# Designing a minibinder against a Cladophialophora ABM domain

An arginine on a β-strand marked the centre of the binding site on the target, an ABM domain-containing protein from Cladophialophora. The starting design, a 66-residue minibinder, approached it with a strand, a loop and a helix. All structures and outcomes here were computed, and none was tested experimentally.

Target sequence: MSKALQIPHEGITFHVTYKIDPSNVDKFIEALRPAWEATCNMPECIYFDVFHFSSEPGTFRITEVWNRDMEWIEENHVAKDHYQRYRNAIGSIVLKREFEILDRLQKWSIVKKGYLEGSVKTKDEL

Starting design: SLSSARILSVREDIPPAGSDADRYRVRATVRDEDGEIELDGMVPRVPMPHFADLVAALLAQRRRRR

Here is the predicted structure of the unmutated complex.
């Protein structure tokens, strides 16, 4: 490991990328909403964001940073009803799913105060 | 055991709803004491499986080939 890489020993960071037919985007977003709400209430999830690929309609990436390991997340989040309902709701519309663990280089991270304030939540827009 | 390997990535090509396919392609990269192992195989279709279960299935297939 390079000396320039100071990788945390605890916690986990990952991407989950979903490829959805564009005709099913509304269904995906509505299924994601309650899982997102439950995750927002978990202090163990310290970062959660959802991205859509501008050049690939229907492809979404969710980035998550947790201060617990994957085993804890499996038992305390993924196994719970709110997440199982999400998985069941999207199981028929997901065409590709990718999971990737990342090493967060924490000292390079920055979040400005206005980050969330610049995001206007719109109930009817993507 | 499966607990000795760390999952680095998993990729699934999931057949559409209504397809008759009973298996689908899964690729994964895991790391153990000896380095990184790339896995690529066909697994039985199970609704939205845990990534660890996919990796376990691929590792079992690899062991049978050896």
């Amino acid at each position: 490991m390079s000396k320039a890489l100071q990788i945390p020993h605890e916690g986990i960071t990952f991407h989950v990328t979903y490829k959805i037919d564009p005709s099913n985007v509304d269904k995906f977003i509505e299924a994601l909403r309650p899982a997102w709400e439950a995750t927002c209430n978990m202090p163990e999830c310290i970062y959660f964001d959802v991205f859509h690929f501008s050049s690939e309609p229907g492809t979404f990436r969710i980035t998550e940073v947790w201060n617990r390991d994957m085993e804890w997340i499996e038992e305390n989040h993924v196994a719970k009803d709110h997440y199982q309902r999400y998985r069941n709701a999207i199981g028929s519309i997901v065409l590709k799913r990718e999971f990737e663990i990342l090493d967060r280089l924490q000292k390079w991270s920055i979040v400005k105060k206005g980050y969330l304030e610049g995001s206007v939540k719109t109930k009817d827009e993507l | 055991s499966l607990s000795s390997a760390r999952i680095l990535s998993v990729r699934e090509d999931i057949p559409p709803a209504g397809s008759d396919a009973d298996r689908y392609r899964v690729r994964a990269t895991v790391r153990d004491e000896d380095g990184e192992i790339e896995l690529d195989g066909m697994v039985p279709r199970v609704p939205m499986p845990h990534f660890a279960d996919l990796v376990a299935a691929l590792l079992a297939q690899r062991r049978r080939r050896r």

That arginine was target R97. The binder's first strand paired with the target's through backbone hydrogen bonds from L8, V10, E12 and I14 to target I101, F99, R97 and L95, respectively. Binder E12 also formed a salt bridge with R97, while loop residue M48 and helix residue F51 packed against it.

## L8->F and E12->K

The first mutant combined L8->F and E12->K and was predicted to bind far more weakly than the starting design. No reliable pose emerged. Lysine would put a positive charge beside target R97 in place of a salt bridge, a plausible cause, although the phenylalanine may also have contributed.

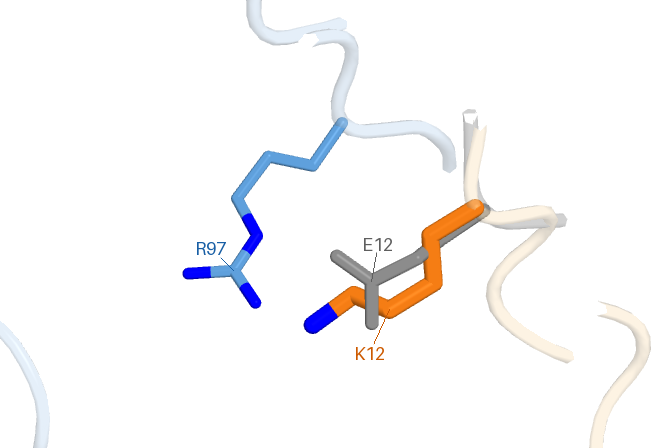
Binder E12->K beside target R97, with the mutant overlaid on the earlier pose (old side chain gray, new one orange, target residues blue). Each close-up shows one of several predicted models, with close polar atoms joined by dashes; the text follows the consensus of the predictions, so the two can differ.

## V10->F

V10->F was expected to reduce affinity. The strand valine had hydrogen-bonded through its backbone to target F99 and packed against its ring. The mutant could not be placed with confidence, so crowding by the larger side chain remained only a possibility.

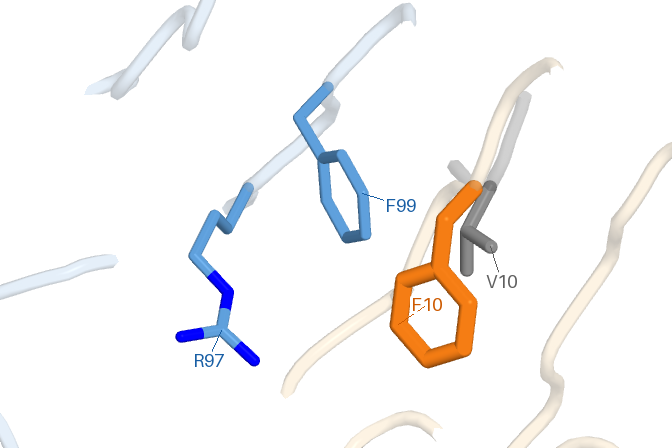
Binder V10->F with target R97 and F99.

## E12->D and P49->Q

Together, E12->D and P49->Q ranked lower than the starting design. The shorter aspartate kept glutamate's contacts with target R97, salt bridge included, and glutamine kept the loop's backbone hydrogen bond to it. Binder I7 and D13 even gained packing, so the contacts did not explain the decline.

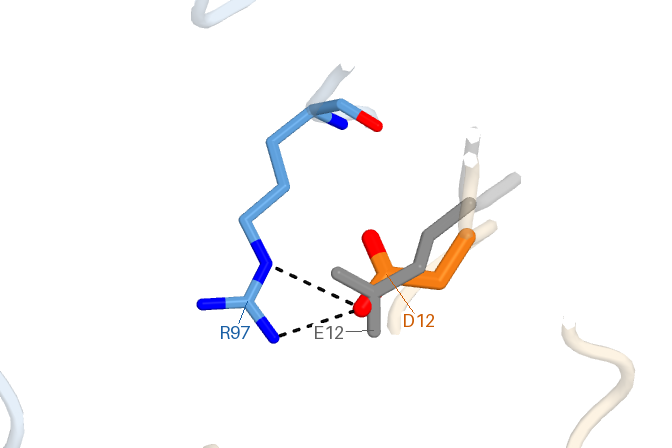
Binder E12->D with target R97.

## R11->K

With R11->K, the binder was predicted to bind more tightly, and this mutant became the best design so far. Both side chains packed on target E98, offering positive charge to an acidic stretch of strand. Binder P16 newly packed on target L95, which suggested a subtle adjustment of fit.

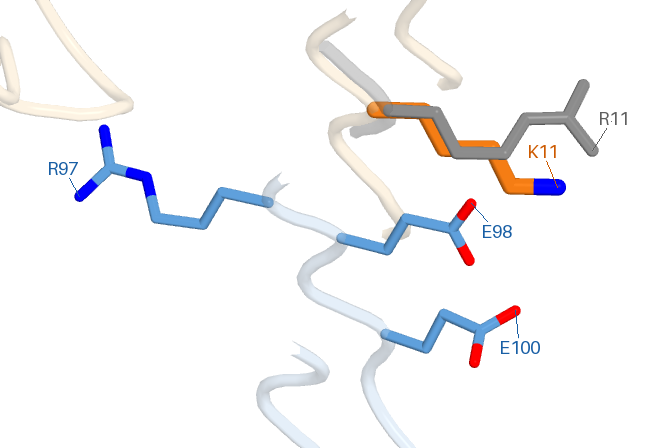
Binder R11->K with target R97, E98 and E100.

## M48->P

M48->P was predicted to bind worse than the best design so far. The loop methionine had packed on target R87, I90, G91, V94 and R97, with a backbone hydrogen bond to R87. Proline retained only packing on R87, and binder I7, I14 and P16 also lost packing. A long, flexible, nonpolar side chain seemed needed to reach between the target's helix and strand.

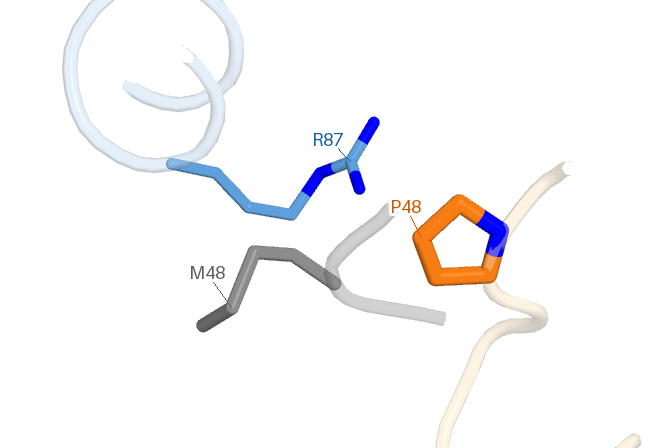
Binder M48->P near target R87, with the earlier binder overlaid on the new pose.

## M48->P and F51->W

Pairing M48->P with F51->W was also expected to reduce affinity. Proline only grazed target R87, and binder P49 lost its backbone hydrogen bond to R97. In the binder's helix, tryptophan packed on target F99 but lacked phenylalanine's contact with R97. The larger ring did not make up for the missing methionine.

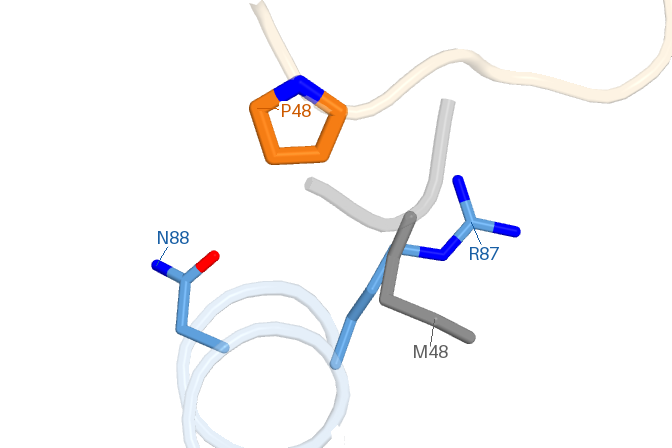
Binder M48->P near target R87 and N88, with the earlier binder overlaid on the new pose.

## E12->L

E12->L ranked far lower than the best design so far and yielded no dependable pose. Leucine can make the same backbone hydrogen bonds as glutamate, but it cannot form a salt bridge with target R97. This single edit suggested that the acidic side chain was central to the interface.

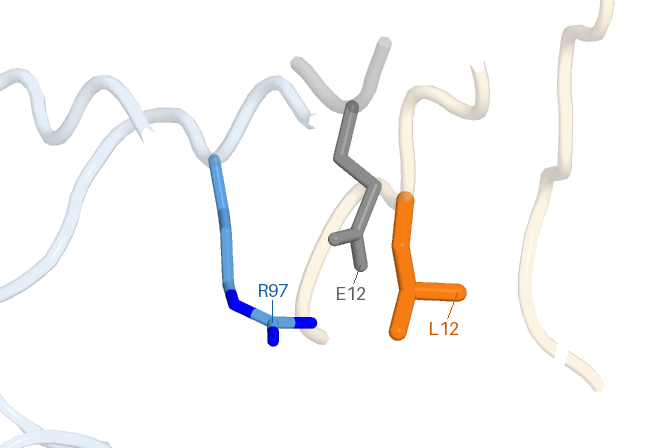
Binder E12->L with target R97.

## I14->S and H50->E

The mutant carrying I14->S and H50->E was predicted to bind more weakly. Serine kept the backbone hydrogen bond to target L95 but lost isoleucine's packing on V94 and L95. Histidine, which by then hydrogen-bonded to target R87 rather than E74 as at the start, gave way to a glutamate salt-bridged to R87. The lost nonpolar packing may have outweighed the new charge pair, but the edits were not tested apart.

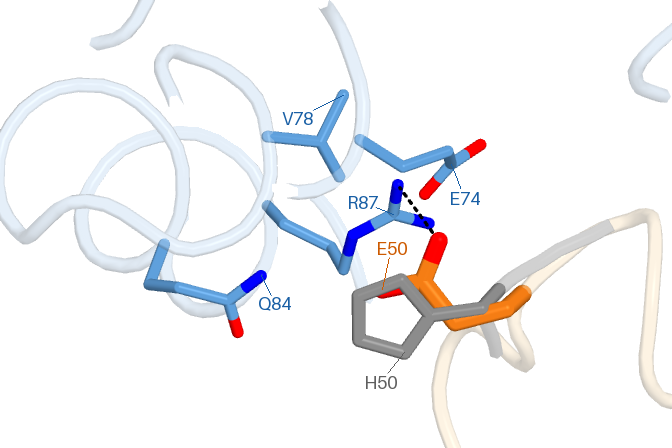
Binder H50->E with target E74, V78, Q84 and R87.

## Y24->H and F51->Y

Y24->H with F51->Y was expected to enhance affinity, and both edits were carried forward. Position 24, on the binder's second strand, made no lasting target contact before or after. Tyrosine preserved phenylalanine's packing on target R97 and F99, where an aromatic ring suits both the arginine's charge and the neighbouring ring. Salt bridges appeared from binder K11 to target E100 and from binder D13 to target K96. These may have explained the gain, which could not be assigned to either edit.

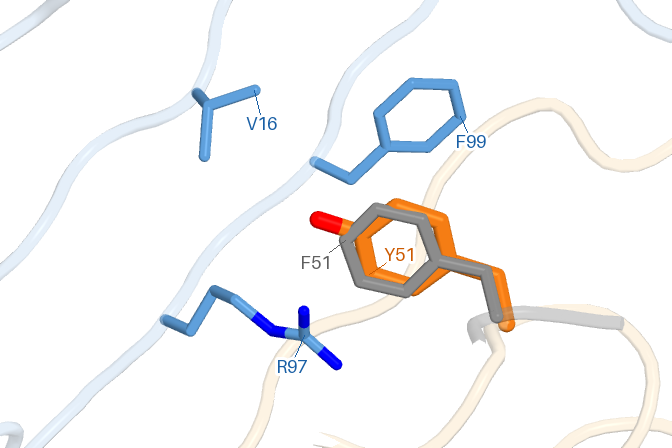
Binder F51->Y with target V16, R97 and F99.

## I14->L

After I14->L, the binder was predicted to bind far worse. Leucine kept the backbone hydrogen bond to target L95 and the packing on V94, but no longer packed on L95. Despite gains at binder V10 and H50, the D13 salt bridge disappeared, as did packing by E12 and P16. Isoleucine's β-branched shape, which favors strands and which serine also lacks, probably helped to seat this end of the strand.

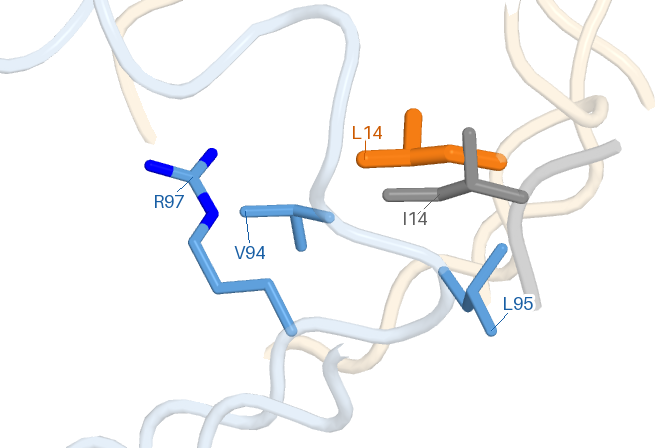
Binder I14->L with target V94, L95 and R97.

## E12->D and D13->Q

Combining E12->D with D13->Q was expected to reduce affinity sharply. Aspartate again preserved the contacts with target R97, whereas neutral glutamine merely packed on target K96 in place of a salt bridge. Binder K11 also lost its hold on target E100. Weaker charge pairing was a likely cause, although the shorter acid at position 12 may have shared responsibility.

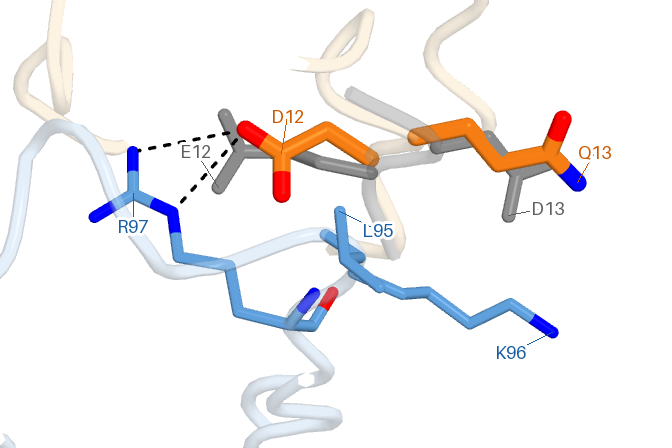
Binder E12->D and D13->Q with target L95, K96 and R97.

## V10->I and Y51->L

V10->I plus Y51->L ranked far lower than the best design so far. Isoleucine kept valine's backbone hydrogen bond to target F99. Leucine packed on F99 but gave up tyrosine's contact with R97, and the salt bridges from binder K11 and D13 vanished. As with tryptophan, losing R97 contact at position 51 accompanied a decline, though neither substitution was tested alone.

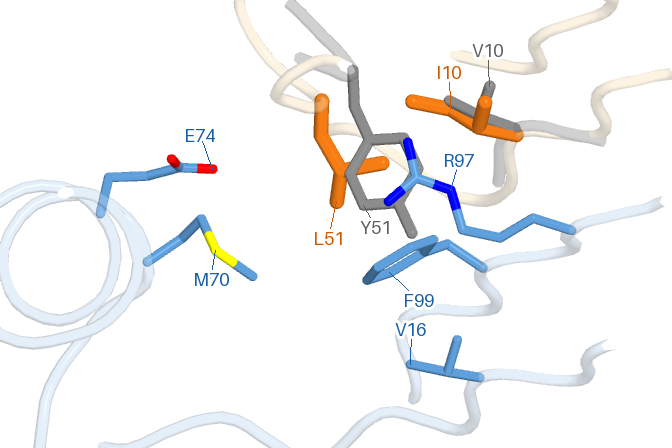
Binder V10->I and Y51->L with target V16, M70, E74, R97 and F99.

## P49->A and H50->P

The loop edits P49->A and H50->P gave a mutant predicted to bind more tightly, which became the best design so far. Alanine kept the backbone hydrogen bond to target R97, while proline lost histidine's hydrogen bond to R87 and scarcely reached it. However, binder P47 gained a backbone hydrogen bond to R87 and packing on G91, and M48 reached target Y18. Shifting the proline along by one position may have shaped the loop to fit better.

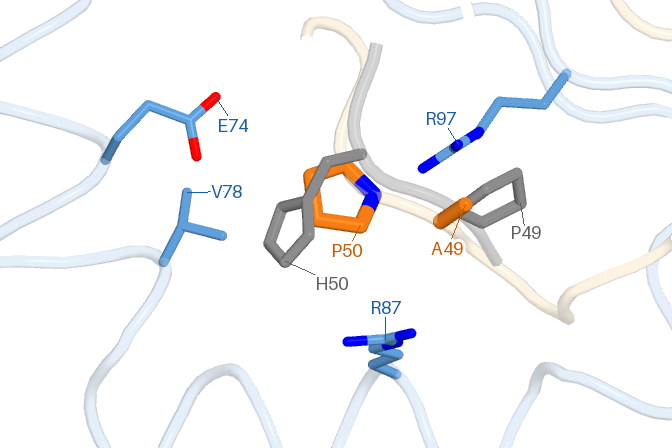
Binder P49->A and H50->P with target E74, V78, R87 and R97.

## M48->E

M48->E was predicted to bind worse. Methionine had packed on target Y18, R87, I90 and R97 and hydrogen-bonded to R87 through its backbone, whereas glutamate touched only Q84. Contacts from binder E12, D13 and P47 were lost too. Despite the nearby arginines, this pocket appeared to prefer a long nonpolar side chain to an acid.

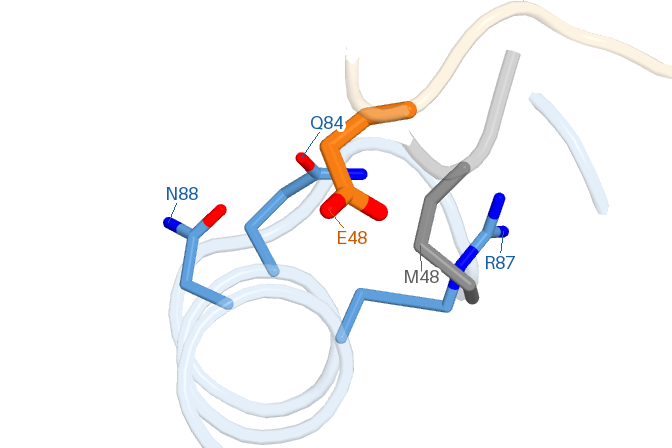
Binder M48->E with target Q84, R87 and N88, with the earlier binder overlaid on the new pose.

## E12->W and P47->W

With E12->W and P47->W, predicted binding was far weaker, and the pose was uncertain. Bulky rings replaced both the salt-bridge partner of target R97 and the proline lying against G91. Losing the acid might have sufficed, given the leucine result, so the effect at position 47 remained unknown.

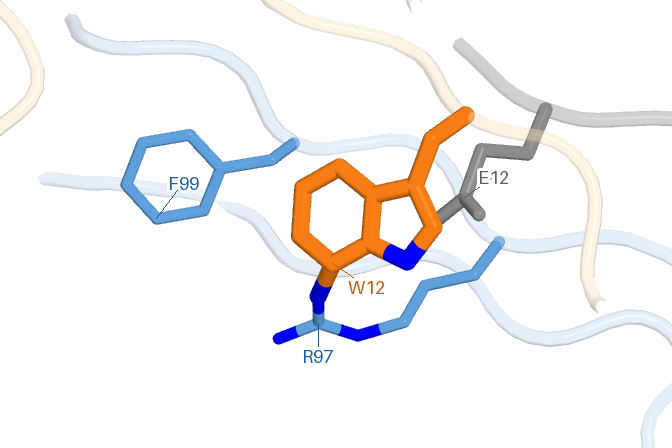
Binder E12->W with target R97 and F99.

## K11->E and D13->E

The mutant with K11->E and D13->E ranked lower. E11 lost lysine's salt bridge to target E100 and formed one with K96, but sat close to the like-charged E98. E13 gave up aspartate's bridge to K96 and only brushed L95. The strand's charges probably matched the target less well.

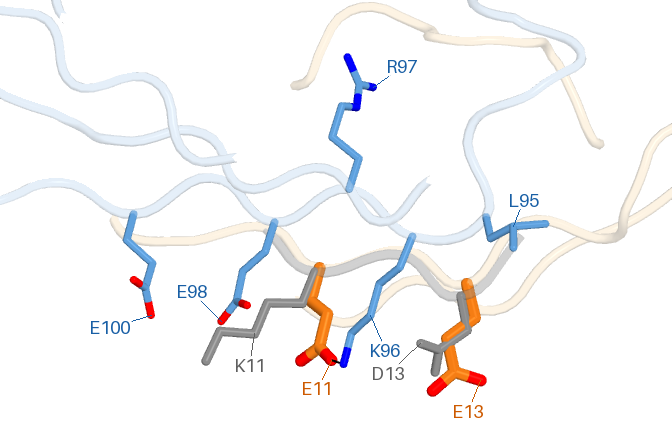
Binder K11->E and D13->E with target L95, K96, R97, E98 and E100.

## The final design

The best design overall carried R11->K, Y24->H, P49->A, H50->P and F51->Y. It was predicted to bind far better than the starting design, with a confidently modelled interface.

Final design: SLSSARILSVKEDIPPAGSDADRHRVRATVRDEDGEIELDGMVPRVPMAPYADLVAALLAQRRRRR

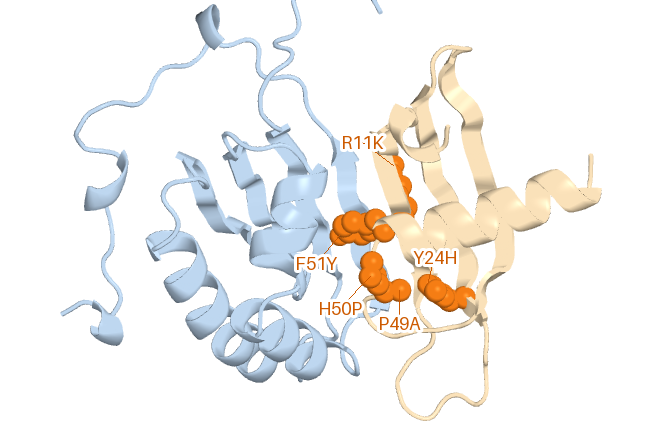
The final complex, with the target pale blue, the binder pale orange and the side chains that differ from the start as orange spheres.

## What the target wants from a binder

The predictions favored a binder strand paired with target L95 to I101 and carrying complementary charges: K11 for target E98 and E100, E12 for R97, and D13 for K96. Every mutant lacking an acid at position 12 ranked far lower, and neither mutant with aspartate there matched its glutamate parent. They also favored compact V10 opposite target F99 and β-branched I14 against V94 and L95.

Beyond the strand, the predictions favored a long nonpolar M48 among target Y18, R87, I90 and R97, and a tyrosine or phenylalanine at position 51 touching both R97 and F99. The loop did best with A49 and P50 together, its backbone hydrogen-bonded to both arginines. The changes to avoid were removing the acid at position 12, phenylalanine at 10, leucine at 14, and proline or glutamate at 48.